Tuning a nanobody against a death-on-curing toxin

Our target was a bacterial death-on-curing family toxin, from a type II toxin-antitoxin system, with this sequence: MKEPRWVPDQAVIAIHDELIAEHEGDSGLRDPGLLAASLARPKNVFTYTDNATLCDLAAAYAFGLAKNHAFVDGNKRIALAVIDVFLPSTARRLTPNSWNRC

The starting binder was this nanobody: EVQLVESGGGLVQPGGSLRLSCAASGYTVSDLYNGWYRQAPGKGREFVAAIDTGGNTYYADSVKGRFTISRDNSKNTVYLQMNSLRAEDTAVYYCAAYDLVRLSGEYWGQGTQVTVSS

Predicted complex (target, then binder):
């Protein structure tokens, strides 16, 4: 597949800050290396997995962000928000129905 | 079973150096994400340094240029070389390991005390 548009690291942090502001909790980044690893996971799947789909890449985002706990709070929320941003962003470069149900 | 044992802590003067070791068993250190964290009295646990499976390193801003994380696969050990130590580096230092492939299991050592005092 063509390389998708990845969600920038700073966008992930900004979205997380917004989510914490809406839901109360600590906005701190617990471990920057775990965040980097979480955001690298879909890029590694794209590079090293034959026939990776957009759903596989979105799942990689969600699993890394939800499970690695790079943030103090809101790890599951940021995981869902990032895949929502990733899929529509990538779909704007493909037509039609280019992003599938995951 | 995964076990992590820290050593190398102690009392040191400001400007001094220490090398912390994290001896791992039950896994190969190059297969997991390995990190160092610290907790000062009355504070929460904070990130210090980490090394991922690819060998990339990460540091907290407060320790950049002074601390170096490394690993020795032949000894199955992760190291934290701490130079130019300051009073604010006084804390219990913990090593941890994370399985980022299966996204399961985080493992912690017992901690080793580092005290920087004149």
């Amino acid at each position: 597949m063509k390389e998708p548009r990845w969600v920038p690291d700073q966008a992930v942090i900004a979205i997380h800050d917004e989510l914490i502001a809406e839901h109360e909790g600590d906005s701190g980044l617990r471990d920057p290396g775990l965040l980097a690893a979480s955001l690298a996971r879909p890029k590694n799947v794209f590079t090293y997995t034959d026939n990776a789909t957009l759903c596989d890449l979105a799942a990689a985002y969600a699993f890394g962000l939800a499970k690695n706990h790079a943030f103090v709070d809101g790890n599951k929320r940021i995981a869902l928000a990032v895949i929502d941003v990733f899929l529509p962003s990538t779909a704007r470069r493909l037509t039609p129905n280019s992003w599938n149900r995951c | 079973e995964v076990q992590l044992v820290e050593s190398g802590g102690g009392l040191v003067q400001p400007g001094g150096s220490l090398r912390l070791s994290c001896a791992a068993s039950g896994y190969t250190v190059s297969d997991l994400y390995n990190g160092w964290y610290r907790q000062a009295p009355g504070k929460g646990r904070e990130f210090v340094a980490a090394i991922d499976t690819g060998g990339n390193t990460y540091y907290a801003d407060s320790v950049k240029g002074r601390f170096t994380i490394s690993r020795d696969n032949s000894k199955n050990t992760v190291y934290l070389q701490m130079n130019s130590l300051r009073a604010e580096d006084t804390a219990v230092y913990y090593c941890a390991a994370y399985d980022l492939v299966r996204l399961s299991g985080e493992y912690w050592g017992q901690g080793t005390q580092v005290t920087v005092s004149s």

The site on the target comprised the loop residues Arg30 and Asp31, along with Pro32, Gly33, Leu34, Ala36, Ala37, Arg41, Phe63, Lys67 and Asn68 in helices. Numbering runs sequentially along each chain and follows no antibody scheme. All structures and binding effects here were computed, and none was measured. Each candidate was made from the current lead and compared with it, beginning with the starting nanobody, which could not be placed reliably on the toxin.

We begin with G54D+R102L, for which predicted binding showed a gain over the start. The binder now settled into a defined position, yet neither Asp54 in CDR2 nor Leu102 in CDR3 touched the target consistently. Both edits made the binder less positive, which might suit a site bearing arginines and a lysine, but the contacts did not explain the gain. This pair became the current lead.

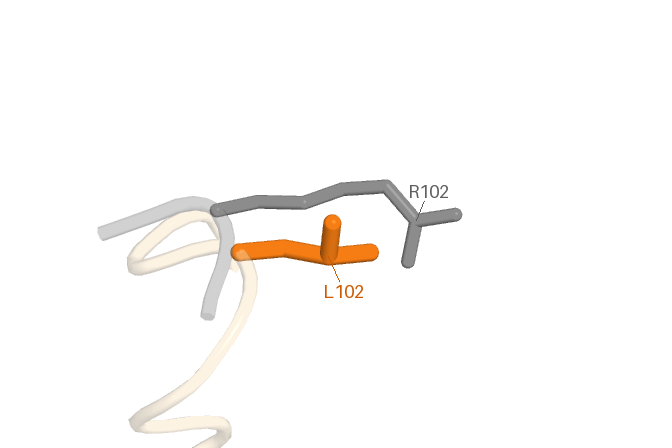
R102L, with no target residue near enough to draw; close-ups show the old side chain in gray, the new one in orange and target residues in blue. In every panel, a dashed line is a polar contact in that particular model; only those that persist from model to model count as bonds in the text.

With Y98L+L103F, both in CDR3, the predicted affinity stayed about where it was. The binder's Tyr98 had hydrogen-bonded to the target's Arg30 and rested against Leu34, and leucine kept only the Leu34 contact. The binder's Leu103 had lain against the target's Arg41, Phe63 and Lys67, and phenylalanine reached Asn68 as well. Either the changes mattered little or they offset each other, and the lead stood.

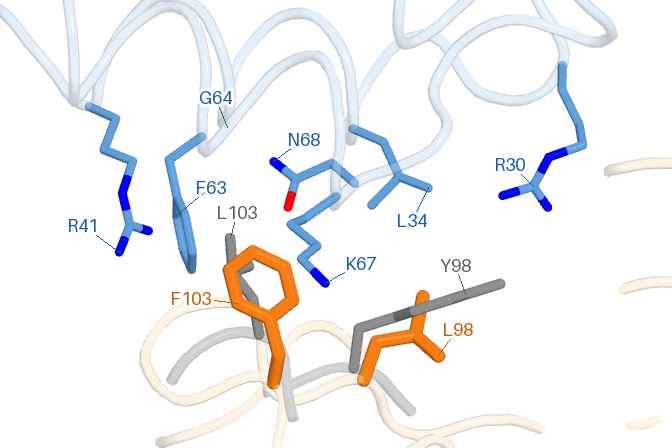
L103F and Y98L with target residues including Arg30, Leu34, Arg41, Phe63, Lys67 and Asn68.

Carrying Y58H+L103F, the binder was predicted to bind the target less readily. In the lead, Tyr58 of CDR2 covered the target's Pro32, Gly33 and Ala36, whereas this candidate had no reliable placement. Since Phe103 had just been tolerated in another pair, suspicion fell on His58.

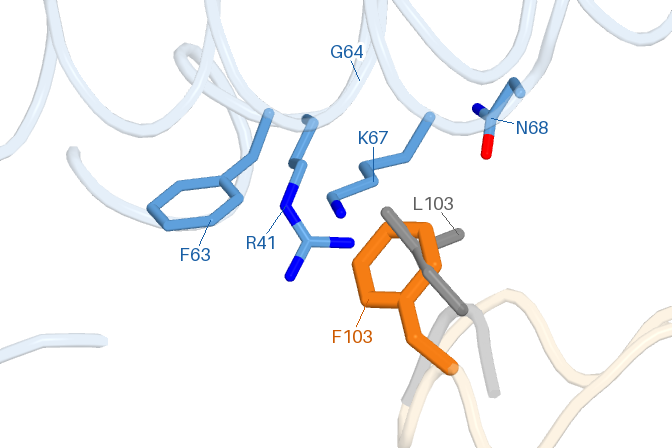
L103F beside the target's Arg41, Phe63, Gly64, Lys67 and Asn68.

Y58H alone pushed computed binding sharply downward. Again the complex was unresolved, so this edit was enough to upset it. Proline, glycine and alanine form a shallow, largely nonpolar surface on which a broad ring can lie, and histidine's smaller, more polar ring probably covered it poorly.

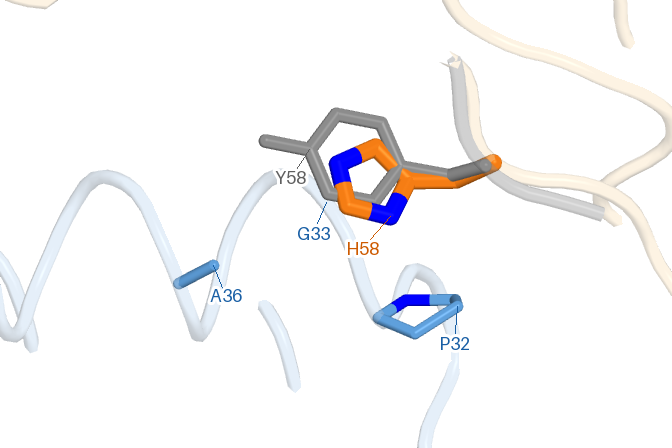
Y58H beside the target's Pro32, Gly33 and Ala36.

Predicted binding by Y33D+L100T trailed far behind that of the current lead. The binder's Tyr33, in CDR1, had hydrogen-bonded to the target's Asp31 and to the backbone of Gly33 and Leu34, while nestling against those same residues. Its Leu100, in CDR3, had touched the target's Leu34 and made a backbone hydrogen bond to Arg41. No dependable pose remained. An aspartate facing Asp31 would invite repulsion, and threonine offers less nonpolar surface than leucine, so either edit could have contributed.

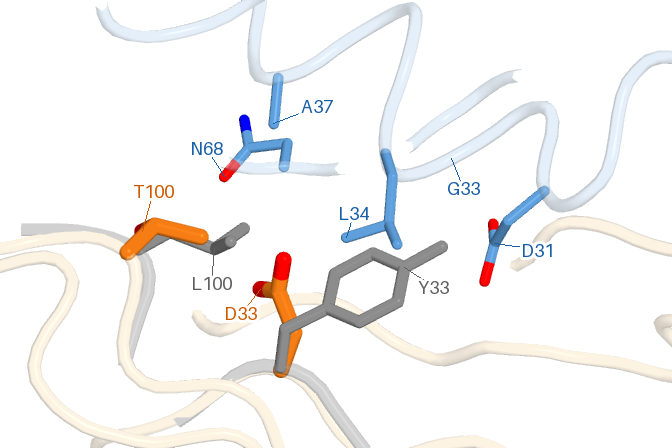
Y33D and L100T laid onto the earlier design's pose, with the target's Asp31, Gly33, Leu34, Ala37 and Asn68.

For L32Y, the modelled affinity seemed much the same as the lead's. This CDR1 position made no lasting contact as either leucine or tyrosine, although the binder's Leu100 picked up the target's Ala37. The added ring apparently had nothing to engage, and the edit was not kept.

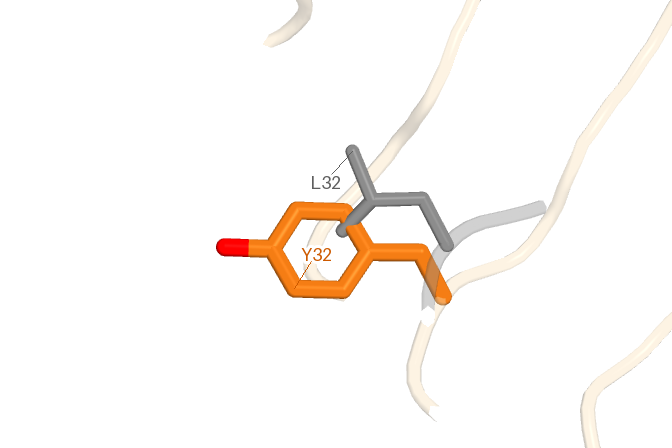
L32Y, with no target residue close enough to be drawn.

For Y58Q, the predicted result was a large loss relative to the current lead. The model could no longer position the binder with confidence. Glutamine is flexible and polar, with no ring to lay across the target's Pro32, Gly33 and Ala36, which supported the idea that this patch favors a broad, flat partner.

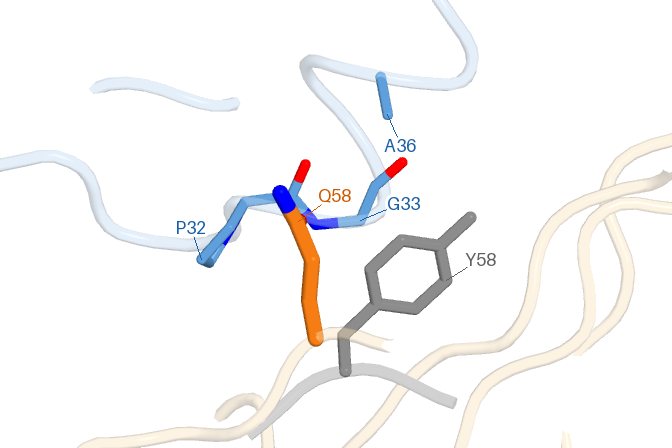
Y58Q with the target's Pro32, Gly33 and Ala36.

With Y33K+L103I, the expected affinity fell steeply. The binding arrangement became uncertain. One might imagine a lysine pairing with the target's Asp31, but a flexible chain would struggle to reproduce the way Tyr33 fitted against Gly33 and Leu34. Isoleucine also altered the shape presented to the target's Arg41, Phe63 and Lys67, so the blame could not be assigned.

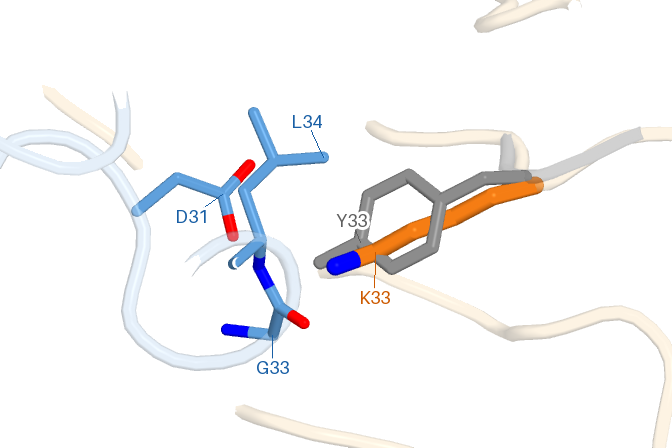
Y33K laid onto the earlier design's pose, near the target's Asp31, Gly33 and Leu34.

Given Y33L+Y58R, the binder was predicted to engage the target far less readily. Both tyrosines that flanked the target's Gly33 were gone, and no clear pose emerged. Leucine has no side-chain group to hydrogen-bond with Asp31, while arginine would bring a charge to the nonpolar patch around Pro32.

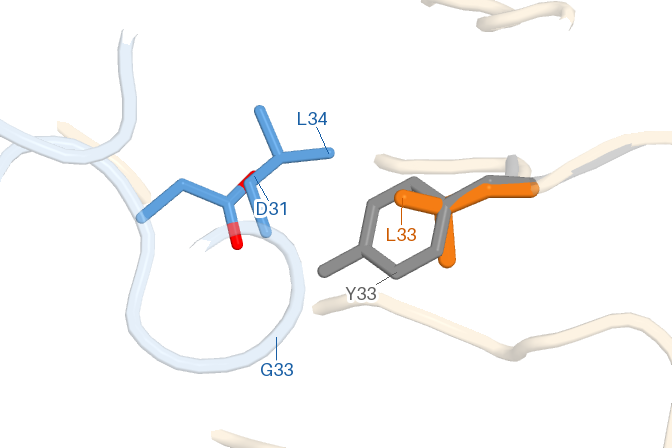
Y33L laid onto the earlier design's pose, with the target's Asp31, Gly33 and Leu34.

Y33M+Y58N drove modelled binding a long way down. This candidate, too, found no convincing position. Methionine cannot donate a side-chain hydrogen bond to the target's Asp31, and asparagine is small and polar for covering Pro32 and Ala36. Those are plausible reasons, although the pair did not separate them.

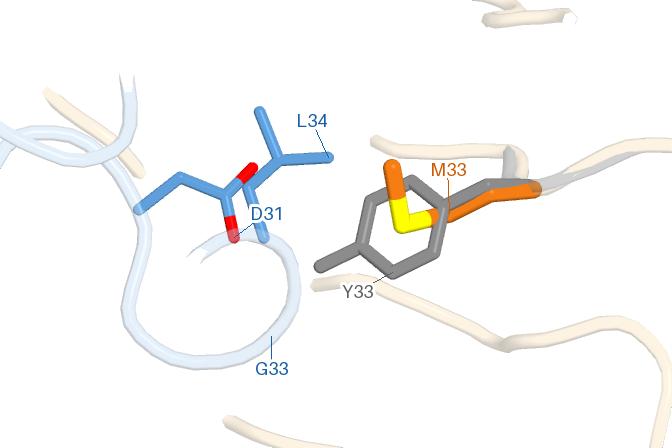
Y33M laid onto the earlier design's pose, beside the target's Asp31, Gly33 and Leu34.

Computed binding by Y98L+L100V resembled that of the current lead. Leu98 again gave up the hydrogen bond to the target's Arg30 while staying against Leu34. Val100 traded the target's Leu34 for Ala37 and kept the bond to Arg41, which, coming from the binder's backbone, needs no particular side chain. The lead was unchanged, but the bond from Tyr98 was looking dispensable.

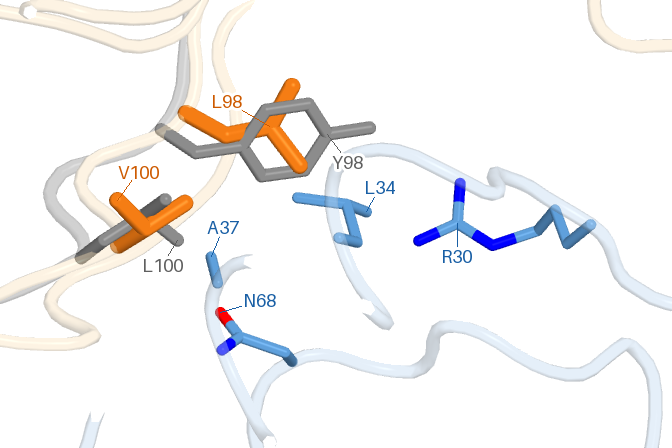
L100V and Y98L with the target's Arg30, Leu34, Ala37 and Asn68.

For L102R+L103G, the predicted affinity appeared about equal to the lead's. The restored Arg102 only grazed the target's Phe63, and Gly103 just brushed Phe63 and Lys67, where leucine had pressed against them and Arg41. Bulk at binder position 103 therefore seemed optional, as did leucine at 102, at least in this combination. Neither edit was retained.

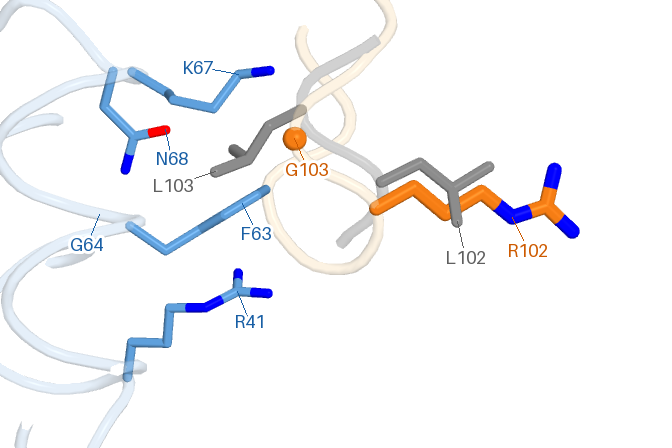
L103G and L102R with the target's Arg41, Phe63, Gly64, Lys67 and Asn68.

For Y33H+L103A, the prediction was a gain over the current lead. His33 kept the hydrogen bond to the target's Asp31 and the fit against Gly33 and Leu34, though it lost tyrosine's bonds to their backbone. Ala103 still touched the target's Phe63 and Lys67 but let go of Arg41. Elsewhere, the binder's Leu100 reached the target's Asn68, and its Glu106 formed a salt bridge with Arg30. The smaller side chains may have let the binder reseat itself, although neither edit could claim the credit alone. Both went forward in the new lead.

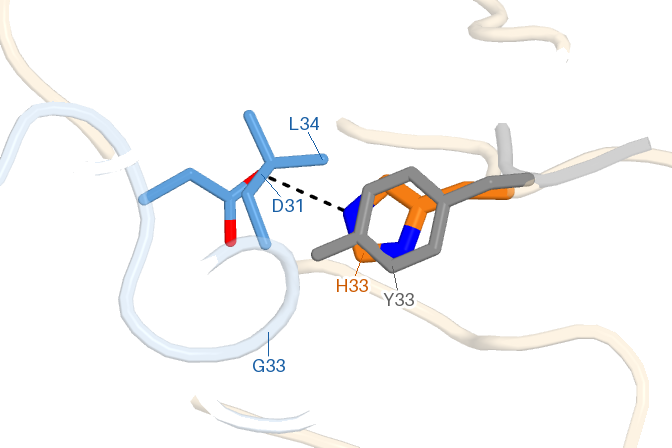
Y33H with the target's Asp31, Gly33 and Leu34.

With Y98F, the predicted affinity rose greatly. Removing the hydroxyl cost the hydrogen bond to the target's Arg30, while the ring stayed against Leu34. The contacts alone did not account for so large a gain. Perhaps, with the binder's Glu106 already pairing with Arg30, the hydroxyl did not repay the cost of shedding its water, and a wholly nonpolar ring fitted better. This candidate became the current lead.

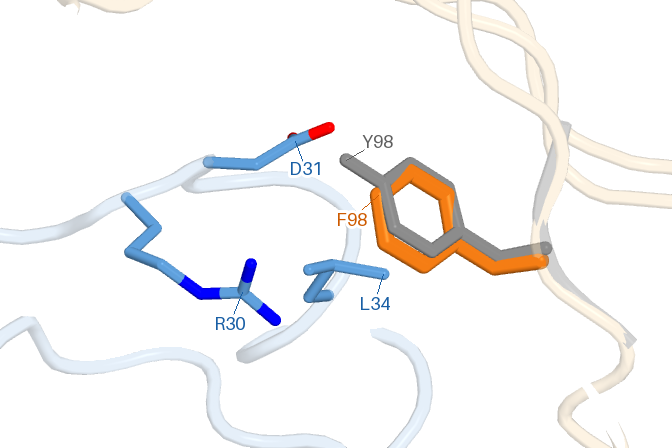
Y98F with the target's Arg30, Asp31 and Leu34.

Bearing H33N, the binder was expected to bind much less readily. Its placement was no longer trustworthy. Asparagine can donate hydrogen bonds, but it is shorter than histidine and lacks a ring. Since only tyrosine and histidine had supported a pose here, the position seemed to need a flat ring against the target's Gly33 and Leu34 together with a donor that reaches Asp31.

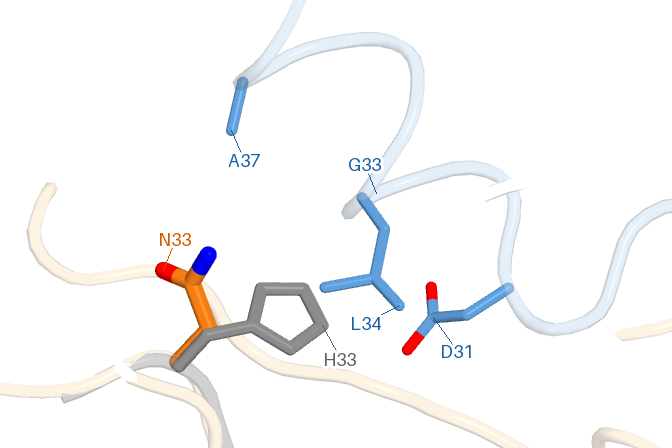
H33N laid onto the earlier design's pose, with the target's Asp31, Gly33, Leu34 and Ala37.

Y58N+E106I sent predicted binding sharply downward. The edits removed the ring over the target's Pro32, Gly33 and Ala36 and the charge that paired with Arg30, and the complex lost definition. Because other replacements of Tyr58 had been very costly on their own, this result could not tell us how much the salt bridge was worth.

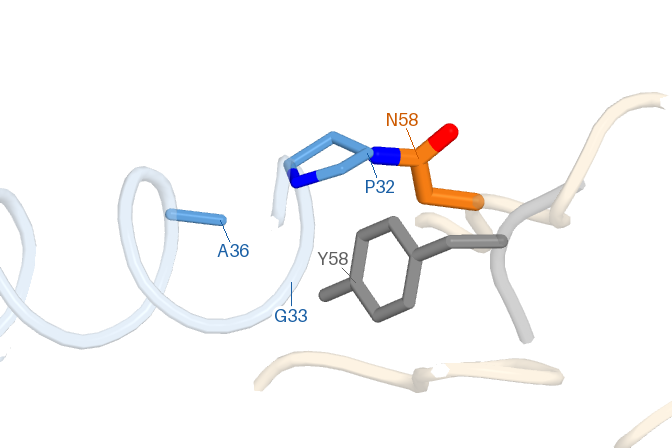
Y58N with the target's Pro32, Gly33 and Ala36.

Modelled binding by F98L fell well short of the current lead's. Leucine still touched the target's Leu34, and the binder's Ala103 gained contact with Lys67, but its framework residue Tyr37 no longer packed against the target's Asp31. Phenylalanine's ring may have filled this space in a way that supported its neighbors. Leucine had looked harmless earlier, but that was in paired edits, on a different lead, and in comparison with tyrosine.

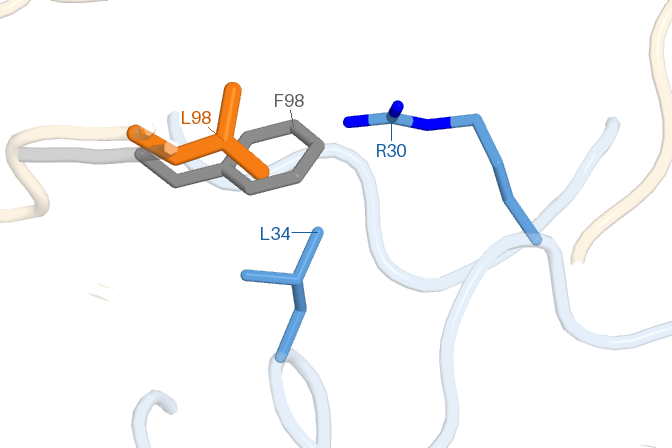
F98L with the target's Arg30 and Leu34.

The best design overall was thus the Y98F candidate, which carried Y33H+G54D+Y98F+R102L+L103A relative to the start. It had a confidently modelled interface and was predicted to bind far better than the starting nanobody. Its sequence was: EVQLVESGGGLVQPGGSLRLSCAASGYTVSDLHNGWYRQAPGKGREFVAAIDTDGNTYYADSVKGRFTISRDNSKNTVYLQMNSLRAEDTAVYYCAAFDLVLASGEYWGQGTQVTVSS

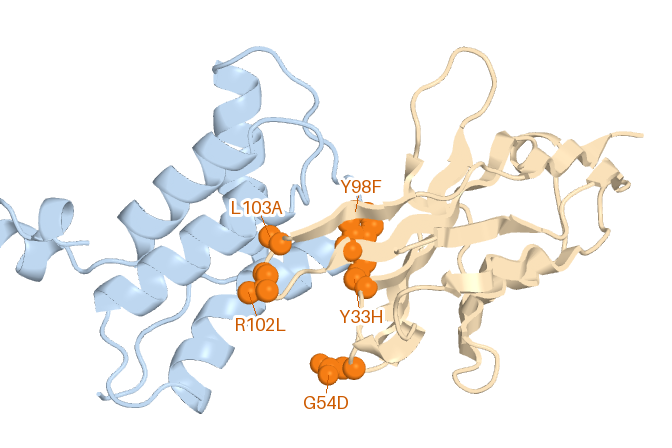
The whole final complex, with the target in pale blue, the binder in pale orange and side chains that differ from the start as orange spheres.

So what did this target want? The predictions favored aromatic side chains gathered around its stretch from Asp31 to Ala36. On the binder, that meant Tyr58 over Pro32, Gly33 and Ala36, Phe98 against Leu34, and at position 33 a ring able to hydrogen-bond to Asp31, with histidine in the best design. The framework helped too, with Tyr37 bonding to the target's Asp31 and Phe47 lying against Asp31 and Pro32, although neither was varied.

Around that core, the favored binder offered the acidic Glu106 to the target's Arg30, the backbone of Leu100 and Val101 to Arg41, and the nonpolar side chain of Leu100 to Leu34 and Asn68. A small residue sufficed at binder position 103 beside the target's Phe63, and added bulk at position 32 brought no clear benefit. The predictions argued against replacing Tyr58 with smaller polar or charged residues, against ringless side chains at 33, and against either tyrosine or leucine in place of Phe98.